# Design review: a minibinder for a Bacteroidota type I restriction enzyme R domain protein

The target is the type I restriction enzyme R protein N-terminal domain-containing protein from Bacteroidota.

Target sequence: MIPLNLPSFDIKLQGTREHPRIFDILRRRYISLTPEEWVRQSFIHYLIHHLGYPSTLLANEISLKVGQKTLRADSVLFNQSLQPRMIIEYKAPTIEITQKVFDQISAYNLLLHADYLIVSNGMKHYCCKMDYIGKKYLFLDHIPRYEEL

Starting binder: QKEKELNFEIIKILKELLRILIKFFLAFKKYMSDRHPDDGGGEVYYDDNGNRYVFDFGNDDDDDEDDEEHRIYDAMFELIQAVNERIEELEKRQ

Modelled complex:
């Protein structure tokens, strides 16, 4: 496993050495372990256990309908009305997150009307707050704690 | 004008239904999470980076896609999305 710039957690594995599976604490089942899945699970543990995010309002690999379109999100934080509040997108640790990549993902997020967007490869984490009135986004200098949202 | 009043009343009923469905769905998610609070099986390993692994060699559960709890979870979420979509359609007609 590539060490990430995220706190350690108890990694629950199943399967074989050739086809390992990692436990997804949100979907409550074992998922094929890939570099991107490693980032997702590490980040979700960070949000829940270090930043106070409620697990009942988080979901992994969820489809969201916007008009006639169906858009897939890697992870979503919902509000109490199950409307998207934060969209989280992951990349494998070896994939560089450039401003161009972030801009493409943020344009996609404008359709979902979430308040926050996070993009992470497990080594670097970028968070912005969306400004729908100004049609732009403002980078934050940290991933906010849940109470800061 | 009477159609607009009827639509307004339908929207009110759908919003109350949505509130109840969301409350039930969140309770169900907590129920699912509470059923797995203890993962006390498996052997413990550490890698060279200090990461702690819990490996369950004897648990080869291949029912993930057919898990009844997950089917219920997905169905409840789809229902909530459908109700919300219907509310939005009716609100656009106002």
């Amino acid at each position: 496993m590539i060490p990430l710039n995220l706190p350690s957690f108890d990694i629950k594995l199943q399967g074989t050495r050739e086809h390992p599976r990692i436990f997804d604490i949100l979907r409550r089942r074992y998922i094929s372990l890939t570099p991107e899945e490693w980032v997702r699970q590490s980040f979700i543990h960070y949000l829940i256990h270090h930043l106070g995010y409620p697990s009942t309002l988080l979901a992994n690999e969820i489809s969201l309908k916007v008009g006639q379109k169906t858009l897939r999100a890697d992870s979503v934080l919902f509000n109490q009305s199950l409307q998207p509040r934060m969209i989280i997108e992951y990349k494998a640790p070896t994939i560089e997150i450039t401003q161009k990549v972030f801009d493409q993902i943020s344009a996609y997020n404008l359709l979902l009307h979430a308040d926050y967007l996070i993009v992470s490869n497990g080594m670097k984490h970028y968070c912005c707050k969306m400004d729908y009135i100004g049609k732009k986004y403002l980078f934050l200098d940290h991933i906010p704690r849940y109470e800061e949202l | 004008q009477k159609e607009k009043e009827l639509n307004f009343e339908i929207i009110k009923i759908l919003k109350e239904l949505l509130r109840i469905l969301i409350k039930f769905f969140l309770a169900f998610k907590k129920y699912m999470s509470d059923r797995h609070p203890d993962d006390g099986g498996g052997e413990v390993y550490y890698d060279d980076n200090g990461n702690r692994y819990v490996f369950d060699f004897g648990n080869d559960d291949d029912d993930d896609e057919d898990d009844e709890e997950h089917r219920i979870y997905d169905a409840m979420f789809e229902l909530i999305q459908a109700v919300n979509e219907r509310i939005e359609e009716l609100e656009k007609r106002q």

Every structure and outcome here is computed, not measured in an assay.

## Step 1

Against the target, the binder with glycine 58 to proline and asparagine 84 to glutamine is predicted to perform better than the starting reference. Neither old residue holds a steady contact. In the loop, Pro58 now rests against target Gln14, while Gln84 in helix 2 hydrogen-bonds to the backbone of target Ser81, plausibly because its extra methylene extends the amide's reach. Both substitutions enter the reference, the best design so far.

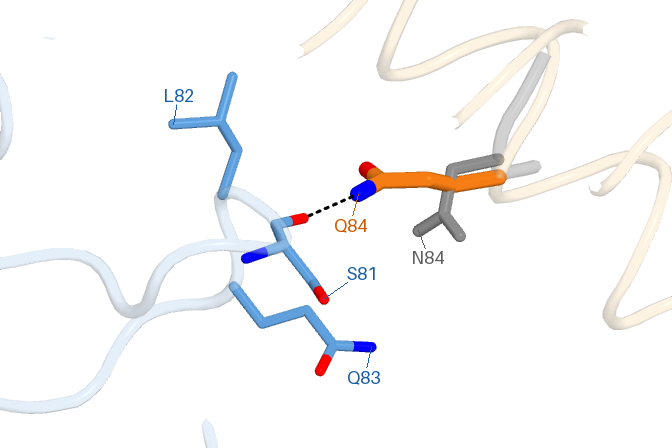
Asparagine 84 to glutamine is shown with the old side chain gray, the new one orange, and target Ser81, Leu82 and Gln83 blue. Only one of the repeated predictions is pictured each time, with dashes for its possible hydrogen bonds; only those that persist from model to model count as bonds in the text.

## Step 2

This step changes asparagine 49 to glutamine, phenylalanine 55 to tryptophan, isoleucine 80 to tyrosine and glutamine 81 to tyrosine; relative to the reference, predicted binding deteriorates. The variant cannot be placed reliably and is dropped. In the reference, Ile80 lies against target Leu82 and Gln81 bonds to the backbone of target Lys65, so two bulky rings may crowd this part of helix 2.

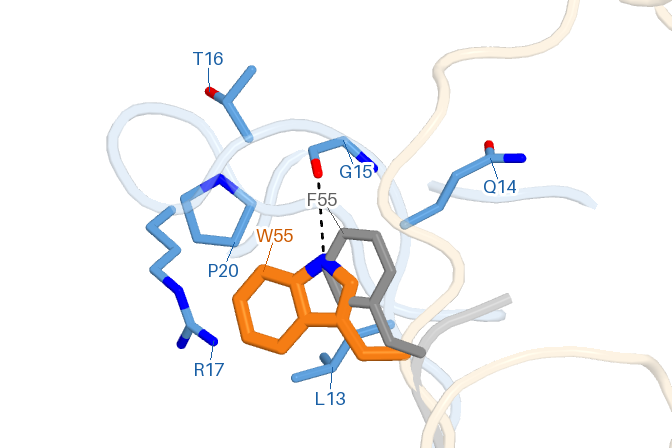
Phenylalanine 55 to tryptophan is shown with target Leu13 through Arg17 and Pro20.

## Step 3

Benchmarked against the reference, the variant with isoleucine 22 to tyrosine, phenylalanine 25 to alanine, asparagine 49 to isoleucine and phenylalanine 57 to tryptophan ranks far lower for predicted binding. Ile22 and Phe25 of helix 1 normally share target Leu82. Enlarging one while truncating the other could spoil that hydrophobic fit, though there is no dependable pose to confirm it.

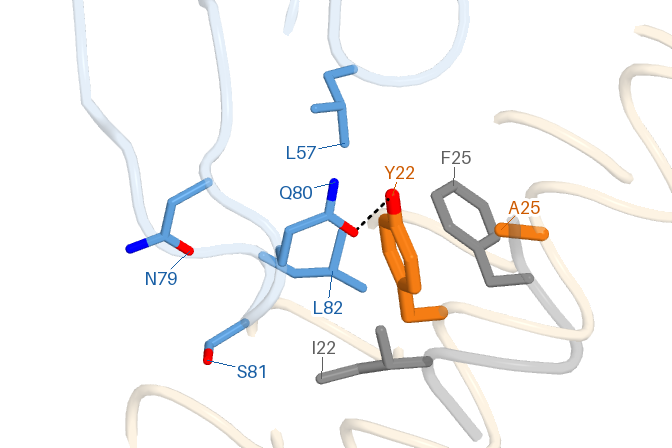
Isoleucine 22 to tyrosine and phenylalanine 25 to alanine appear with target Leu57 and Asn79 through Leu82.

## Step 4

The form with aspartate 66 to phenylalanine and phenylalanine 77 to leucine is expected to perform worse than the reference. Its position on the target is uncertain. Loop residue Asp66 only grazes target Arg28, whereas Phe77 in helix 2 sits among target Ile62, Leu64 and Phe78. A smaller leucine may underfill that nonpolar patch.

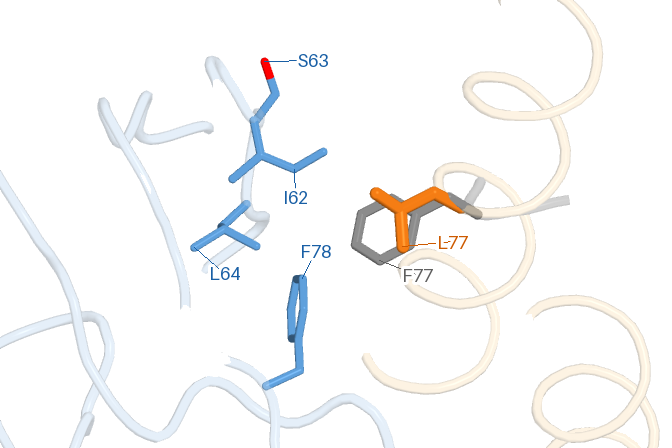
Phenylalanine 77 to leucine is shown with target Ile62, Ser63, Leu64 and Phe78.

## Step 5

With phenylalanine 25 to tyrosine and arginine 52 to tyrosine, modelled binding deteriorates relative to the reference. No trustworthy arrangement emerges. Arg52 in strand 2 forms a salt bridge with target Asp10, which neutral tyrosine cannot replace, and Tyr25 adds a hydroxyl to the ring that meets target Leu82. Either change could contribute.

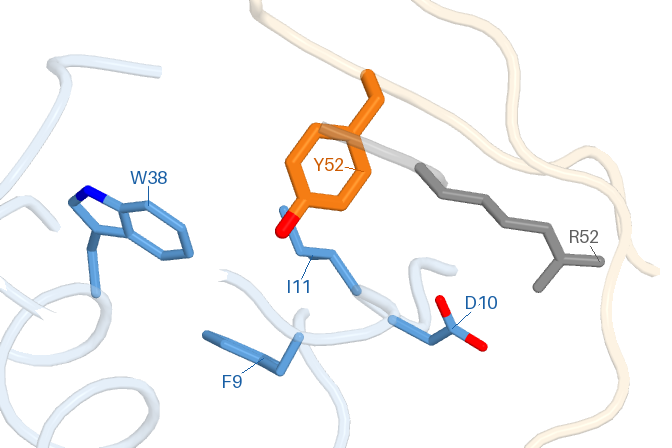
Arginine 52 to tyrosine is laid onto the earlier design's pose, with target Phe9, Asp10, Ile11 and Trp38.

## Step 6

The variant with phenylalanine 55 to leucine, phenylalanine 57 to leucine, proline 58 to lysine and phenylalanine 77 to isoleucine ranks below the reference for predicted binding. Leu55 keeps target Leu13 but loses Gln14 and Gly15, and binder positions 57 and 58 also draw back from Gln14. Ile77 retains only target Ile62 of its three partners. The smaller aliphatic side chains appear to cover less surface than the rings they replace.

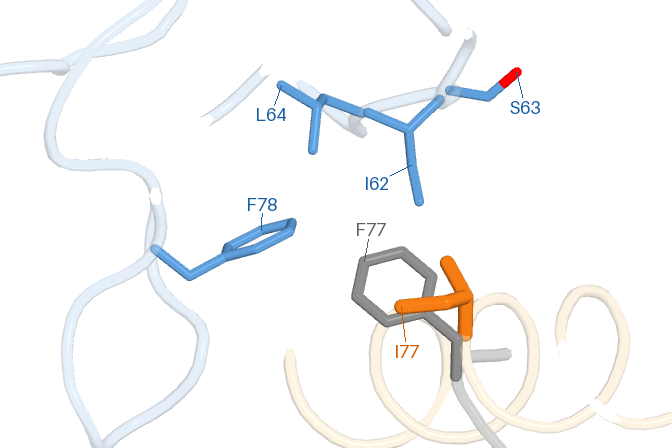
Phenylalanine 77 to isoleucine is shown with target Ile62, Ser63, Leu64 and Phe78.

## Step 7

Against the target, the form with phenylalanine 25 to tyrosine, asparagine 51 to histidine, glutamine 81 to leucine and glutamine 84 to arginine is predicted to perform on a par with the reference. His51 and Leu81 give up hydrogen bonds to target Ser8 and Lys65, while Arg84 reaches the backbones of both target Ser81 and Leu82, perhaps compensating. Tyr25 still meets target Leu82, which points toward position 52 as the problem in step 5. The reference is unchanged.

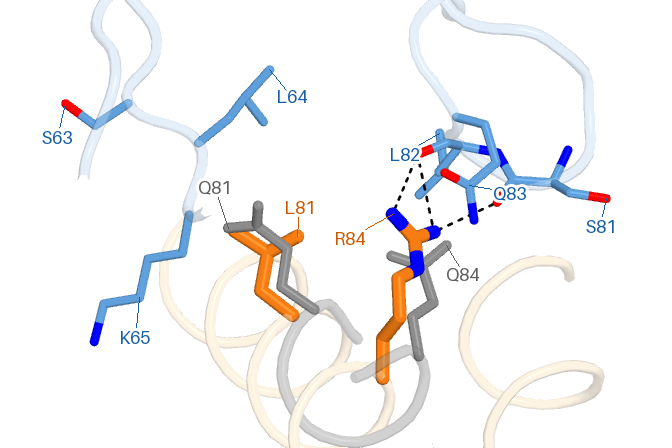
Glutamine 84 to arginine and glutamine 81 to leucine appear with target Ser63 through Lys65 and Ser81 through Gln83.

## Step 8

This step changes tyrosine 45 to alanine and arginine 52 to asparagine; relative to the reference, computed binding deteriorates. Position 45 in strand 1 has no stable target contact in either form. Asn52 loses both the salt bridge to target Asp10 and the backbone bond to target Ile11, making this short, neutral residue the likelier cause.

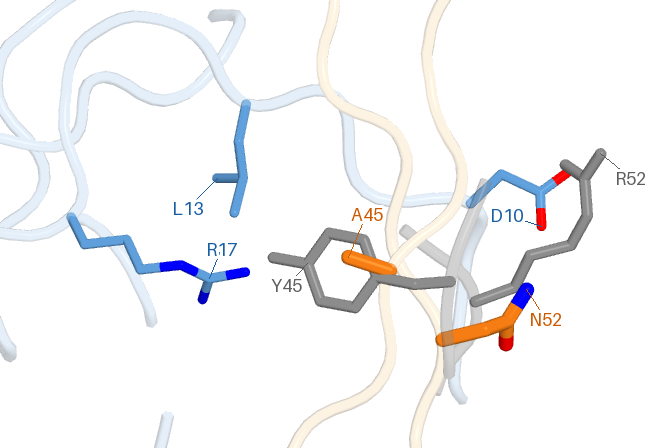
Arginine 52 to asparagine and tyrosine 45 to alanine appear with target Asp10, Leu13 and Arg17.

## Step 9

Benchmarked against the reference, the variant with asparagine 51 to methionine, valine 54 to leucine, aspartate 56 to phenylalanine and glutamine 84 to leucine ranks far lower for predicted binding. Its pose is unresolved. The nonpolar replacements remove side chains that hydrogen-bond to target Ser8, Tyr30 and Ser81. Leucine also favors strands less than valine does, which might loosen the backbone pairing with target Ile11 and Leu13.

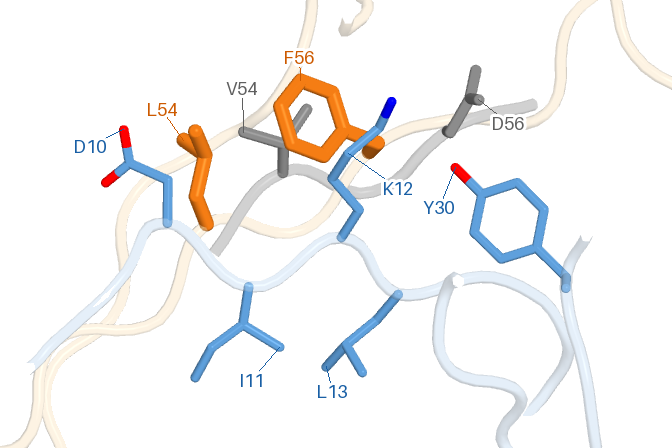
Valine 54 to leucine and aspartate 56 to phenylalanine appear with target Asp10 through Leu13 and Tyr30.

## Step 10

The form with histidine 36 to proline, asparagine 51 to glutamine, phenylalanine 55 to tryptophan and isoleucine 80 to valine is predicted to perform better than the reference. The larger Trp55 adds target Thr16, Arg17 and Pro20 to its contacts and hydrogen-bonds to the Gly15 backbone. Gln51 bonds to the backbone of target Phe9, and Val80 keeps target Leu82.

These gains seem to outweigh the backbone bonds lost from Pro36 to target Arg28 and from Arg52 to target Ile11. The result also suggests that tryptophan alone does not explain step 2. All four substitutions are carried forward.

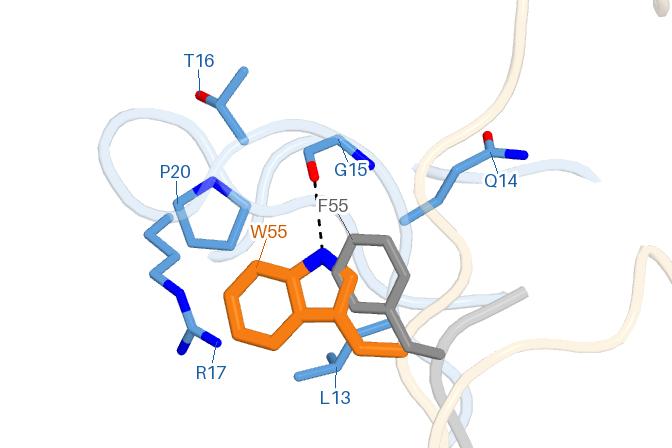
Phenylalanine 55 to tryptophan is shown with target Leu13 through Arg17 and Pro20.

## Step 11

With phenylalanine 25 to methionine, tyrosine 53 to phenylalanine, aspartate 66 to glutamate and phenylalanine 77 to alanine, predicted binding deteriorates sharply relative to the reference. The complex is too uncertain to show new contacts. Ala77 is the leading suspect, since a methyl group can hardly span target Ile62, Leu64 and Phe78, and the other substitutions are more conservative.

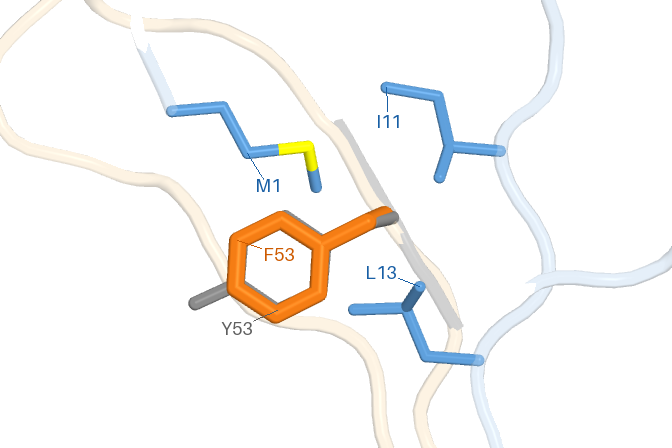
Tyrosine 53 to phenylalanine is shown with target Met1, Ile11 and Leu13.

## Step 12

The variant with lysine 30 to tyrosine, glutamine 51 to methionine, tyrosine 53 to phenylalanine and aspartate 66 to glutamine ranks below the reference for modelled binding. Binder Tyr30 settles on target Thr56, and Met51 trades its bond to target Phe9 for added packing against Met1, Pro3 and Trp38. Elsewhere, Ser33 loses a hydrogen bond to target Ser55 and Trp55 leaves target Pro20. These mixed changes do not clearly explain the decline.

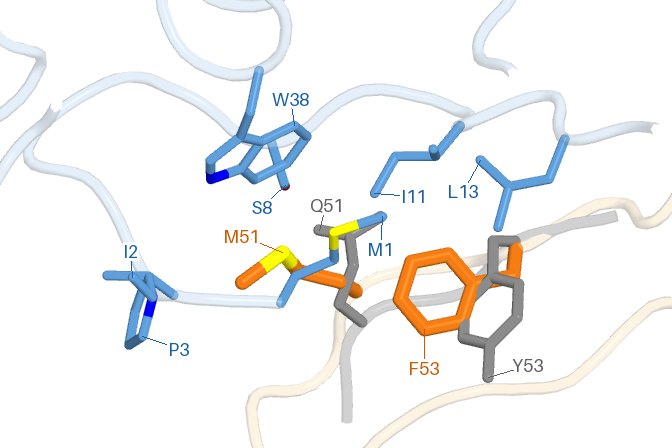
Glutamine 51 to methionine and tyrosine 53 to phenylalanine appear with target residues including Met1, Pro3, Ile11, Leu13 and Trp38.

## Step 13

Against the target, the form with valine 54 to alanine and glutamine 81 to aspartate is expected to perform far worse than the reference. It finds no convincing placement. Alanine may destabilize the strand that pairs with target Ile11 and Leu13. Aspartate is shorter than glutamine and lacks its amide donor, so the bond to the backbone of target Lys65 is also at risk.

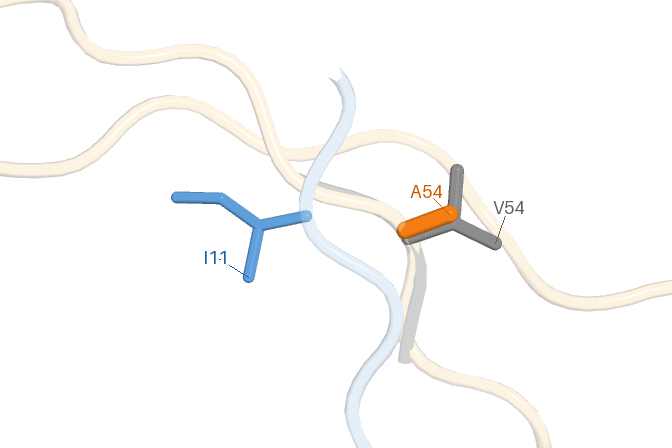
Valine 54 to alanine is shown with target Ile11.

## Step 14

This step changes asparagine 49 to methionine, aspartate 56 to histidine, phenylalanine 77 to isoleucine and glutamine 81 to glutamate; relative to the reference, predicted binding deteriorates greatly. His56 preserves the backbone bond to target Leu13, and Met49 makes no lasting contact. The damage more likely lies in helix 2, where Ile77 again loses target Leu64 and Phe78, and Glu81, with no side-chain donor, loses the bond to target Lys65.

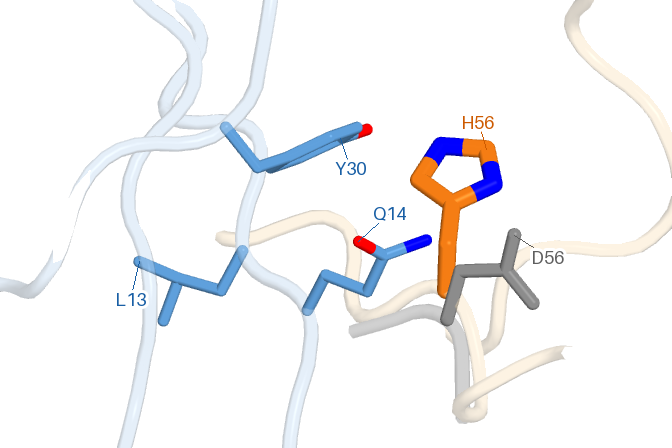
Aspartate 56 to histidine is shown with target Leu13, Gln14 and Tyr30.

## Step 15

Benchmarked against the reference, the variant with asparagine 49 to tyrosine and histidine 70 to tyrosine ranks higher for predicted binding. Tyr49 turns a glancing loop contact with target Pro3 into steady packing, a common pairing of aromatic and proline rings. Tyr70 in helix 2 stays against target Arg27 and Arg29, though without histidine's bond to the Arg27 backbone. Added ring surface may account for the gain, and both substitutions are kept.

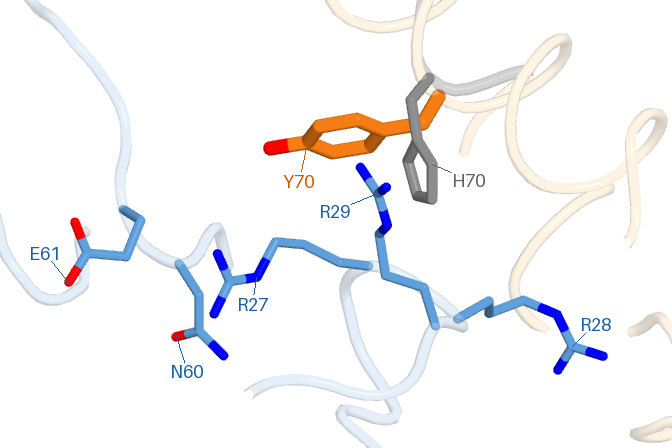
Histidine 70 to tyrosine is shown with target Arg27 through Arg29, Asn60 and Glu61.

## Step 16

The form with methionine 32 to arginine, serine 33 to leucine, tyrosine 53 to valine and glutamate 85 to asparagine is predicted to perform better than the reference. In helix 1, Arg32 adds a bond to the backbone of target Arg27 and lies along Arg28. Leu33 exchanges a hydrogen bond for packing across target Leu26, Arg28, Ser55 and Thr56.

Val53 keeps target Ile11 and Leu13, and Asn85 remains peripheral, so the broader footprint of helix 1 is a plausible source of the improvement. All four substitutions join the reference.

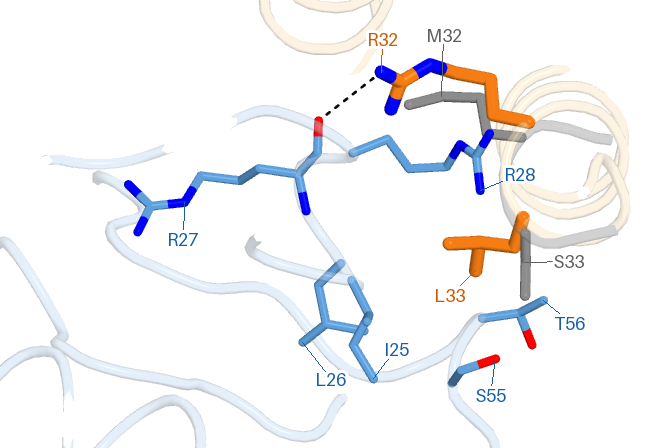
Serine 33 to leucine and methionine 32 to arginine appear with target Ile25 through Arg28, Ser55 and Thr56.

## Step 17

With tryptophan 55 to serine, asparagine 59 to isoleucine, tyrosine 70 to leucine and glutamine 81 to asparagine, computed binding deteriorates relative to the reference. Trp55 covers target Leu13 through Thr16, whereas serine only brushes Leu13, probably the main loss. Leu70 also gives up target Arg27, and Asn81 loses target Ser63 and Leu64. A new contact between Ile59 and target Gln14 apparently does not compensate.

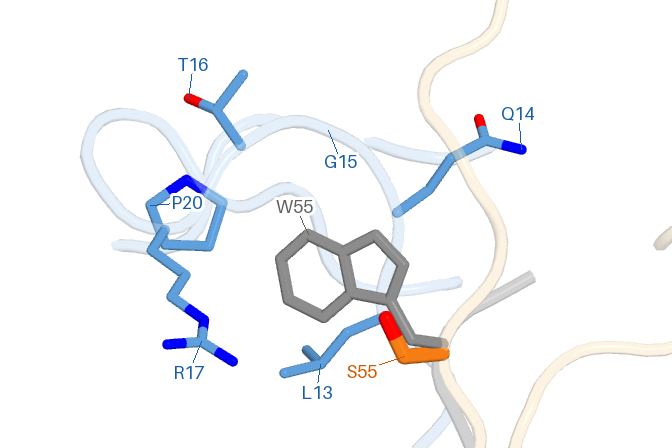
Tryptophan 55 to serine is shown with target Leu13 through Arg17 and Pro20.

## Step 18

The variant with leucine 26 to arginine, arginine 52 to histidine, glutamate 65 to lysine and tyrosine 70 to leucine ranks equally with the reference for predicted binding. His52 replaces the salt bridge to target Asp10 with a hydrogen bond and keeps its backbone pairing, which may be why it is tolerated. Arg26 bonds to target Gln80, Leu70 here holds both target Arg27 and Arg29, and binder Lys65 has no steady partner. None is carried forward.

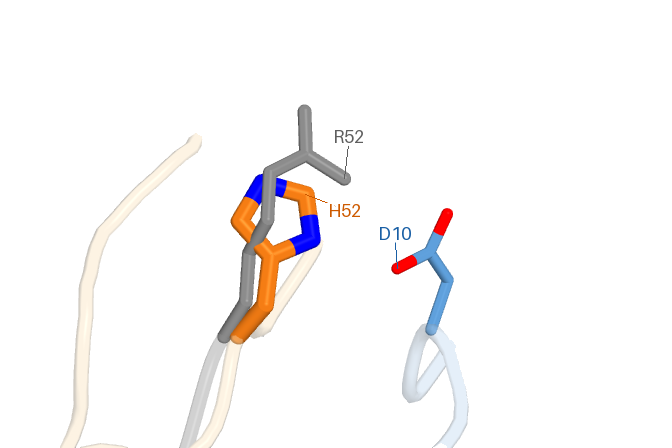
Arginine 52 to histidine is shown with target Asp10.

## The final design and what the target wants

The best design comes from step 16 and includes the substitutions of steps 1, 10 and 15. Its predicted binding is far better than that of the start, and its interface is modelled with confidence.

Final binder: QKEKELNFEIIKILKELLRILIKFFLAFKKYRLDRPPDDGGGEVYYDDYGQRVVWDFPNDDDDDEDDEEYRIYDAMFELVQAVQNRIEELEKRQ

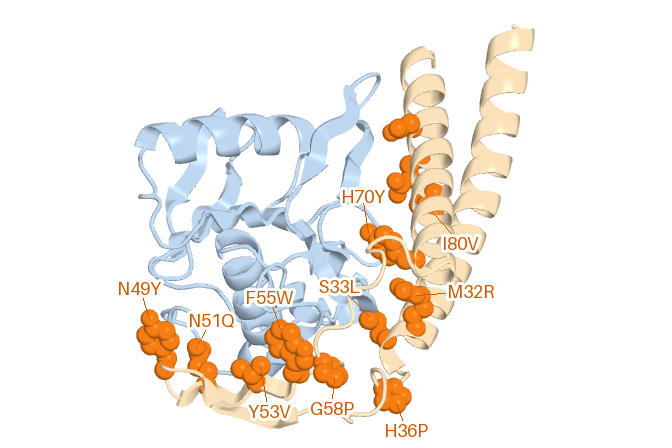
The whole final complex is shown with the target pale blue, the binder pale orange, and side chains that differ from the start as orange spheres.

Because every step combines substitutions, the preferences of single positions are inferences. The predictions favor a binder strand whose backbone pairs with target Ile11 and Leu13 through positions 52, 54 and 56. Along it, they favor arginine or histidine at 52 to engage target Asp10, valine at 53 and 54, a large aromatic such as tryptophan at 55, and aspartate at 56 to bond with target Tyr30. Tyr49 and Gln51 extend this surface to the target's N terminus.

In helix 2, they favor phenylalanine at 77 against target Ile62, Leu64 and Phe78, with long hydrogen-bond donors at 81 and 84 to reach target backbone, although leucine at 81 can be tolerated. Tyrosine or leucine suits position 70. Nonpolar side chains at 22, 25 and 80 surround target Leu82, while Lys29, Arg32 and Leu33 hold helix 1 against the region around target Arg28 and Thr56.

The predictions argue against shrinking positions 55 or 77, placing an acid at 81, replacing Val54, or losing the polar link to target Asp10. They also caution against exchanging hydrogen-bonding side chains wholesale for nonpolar ones.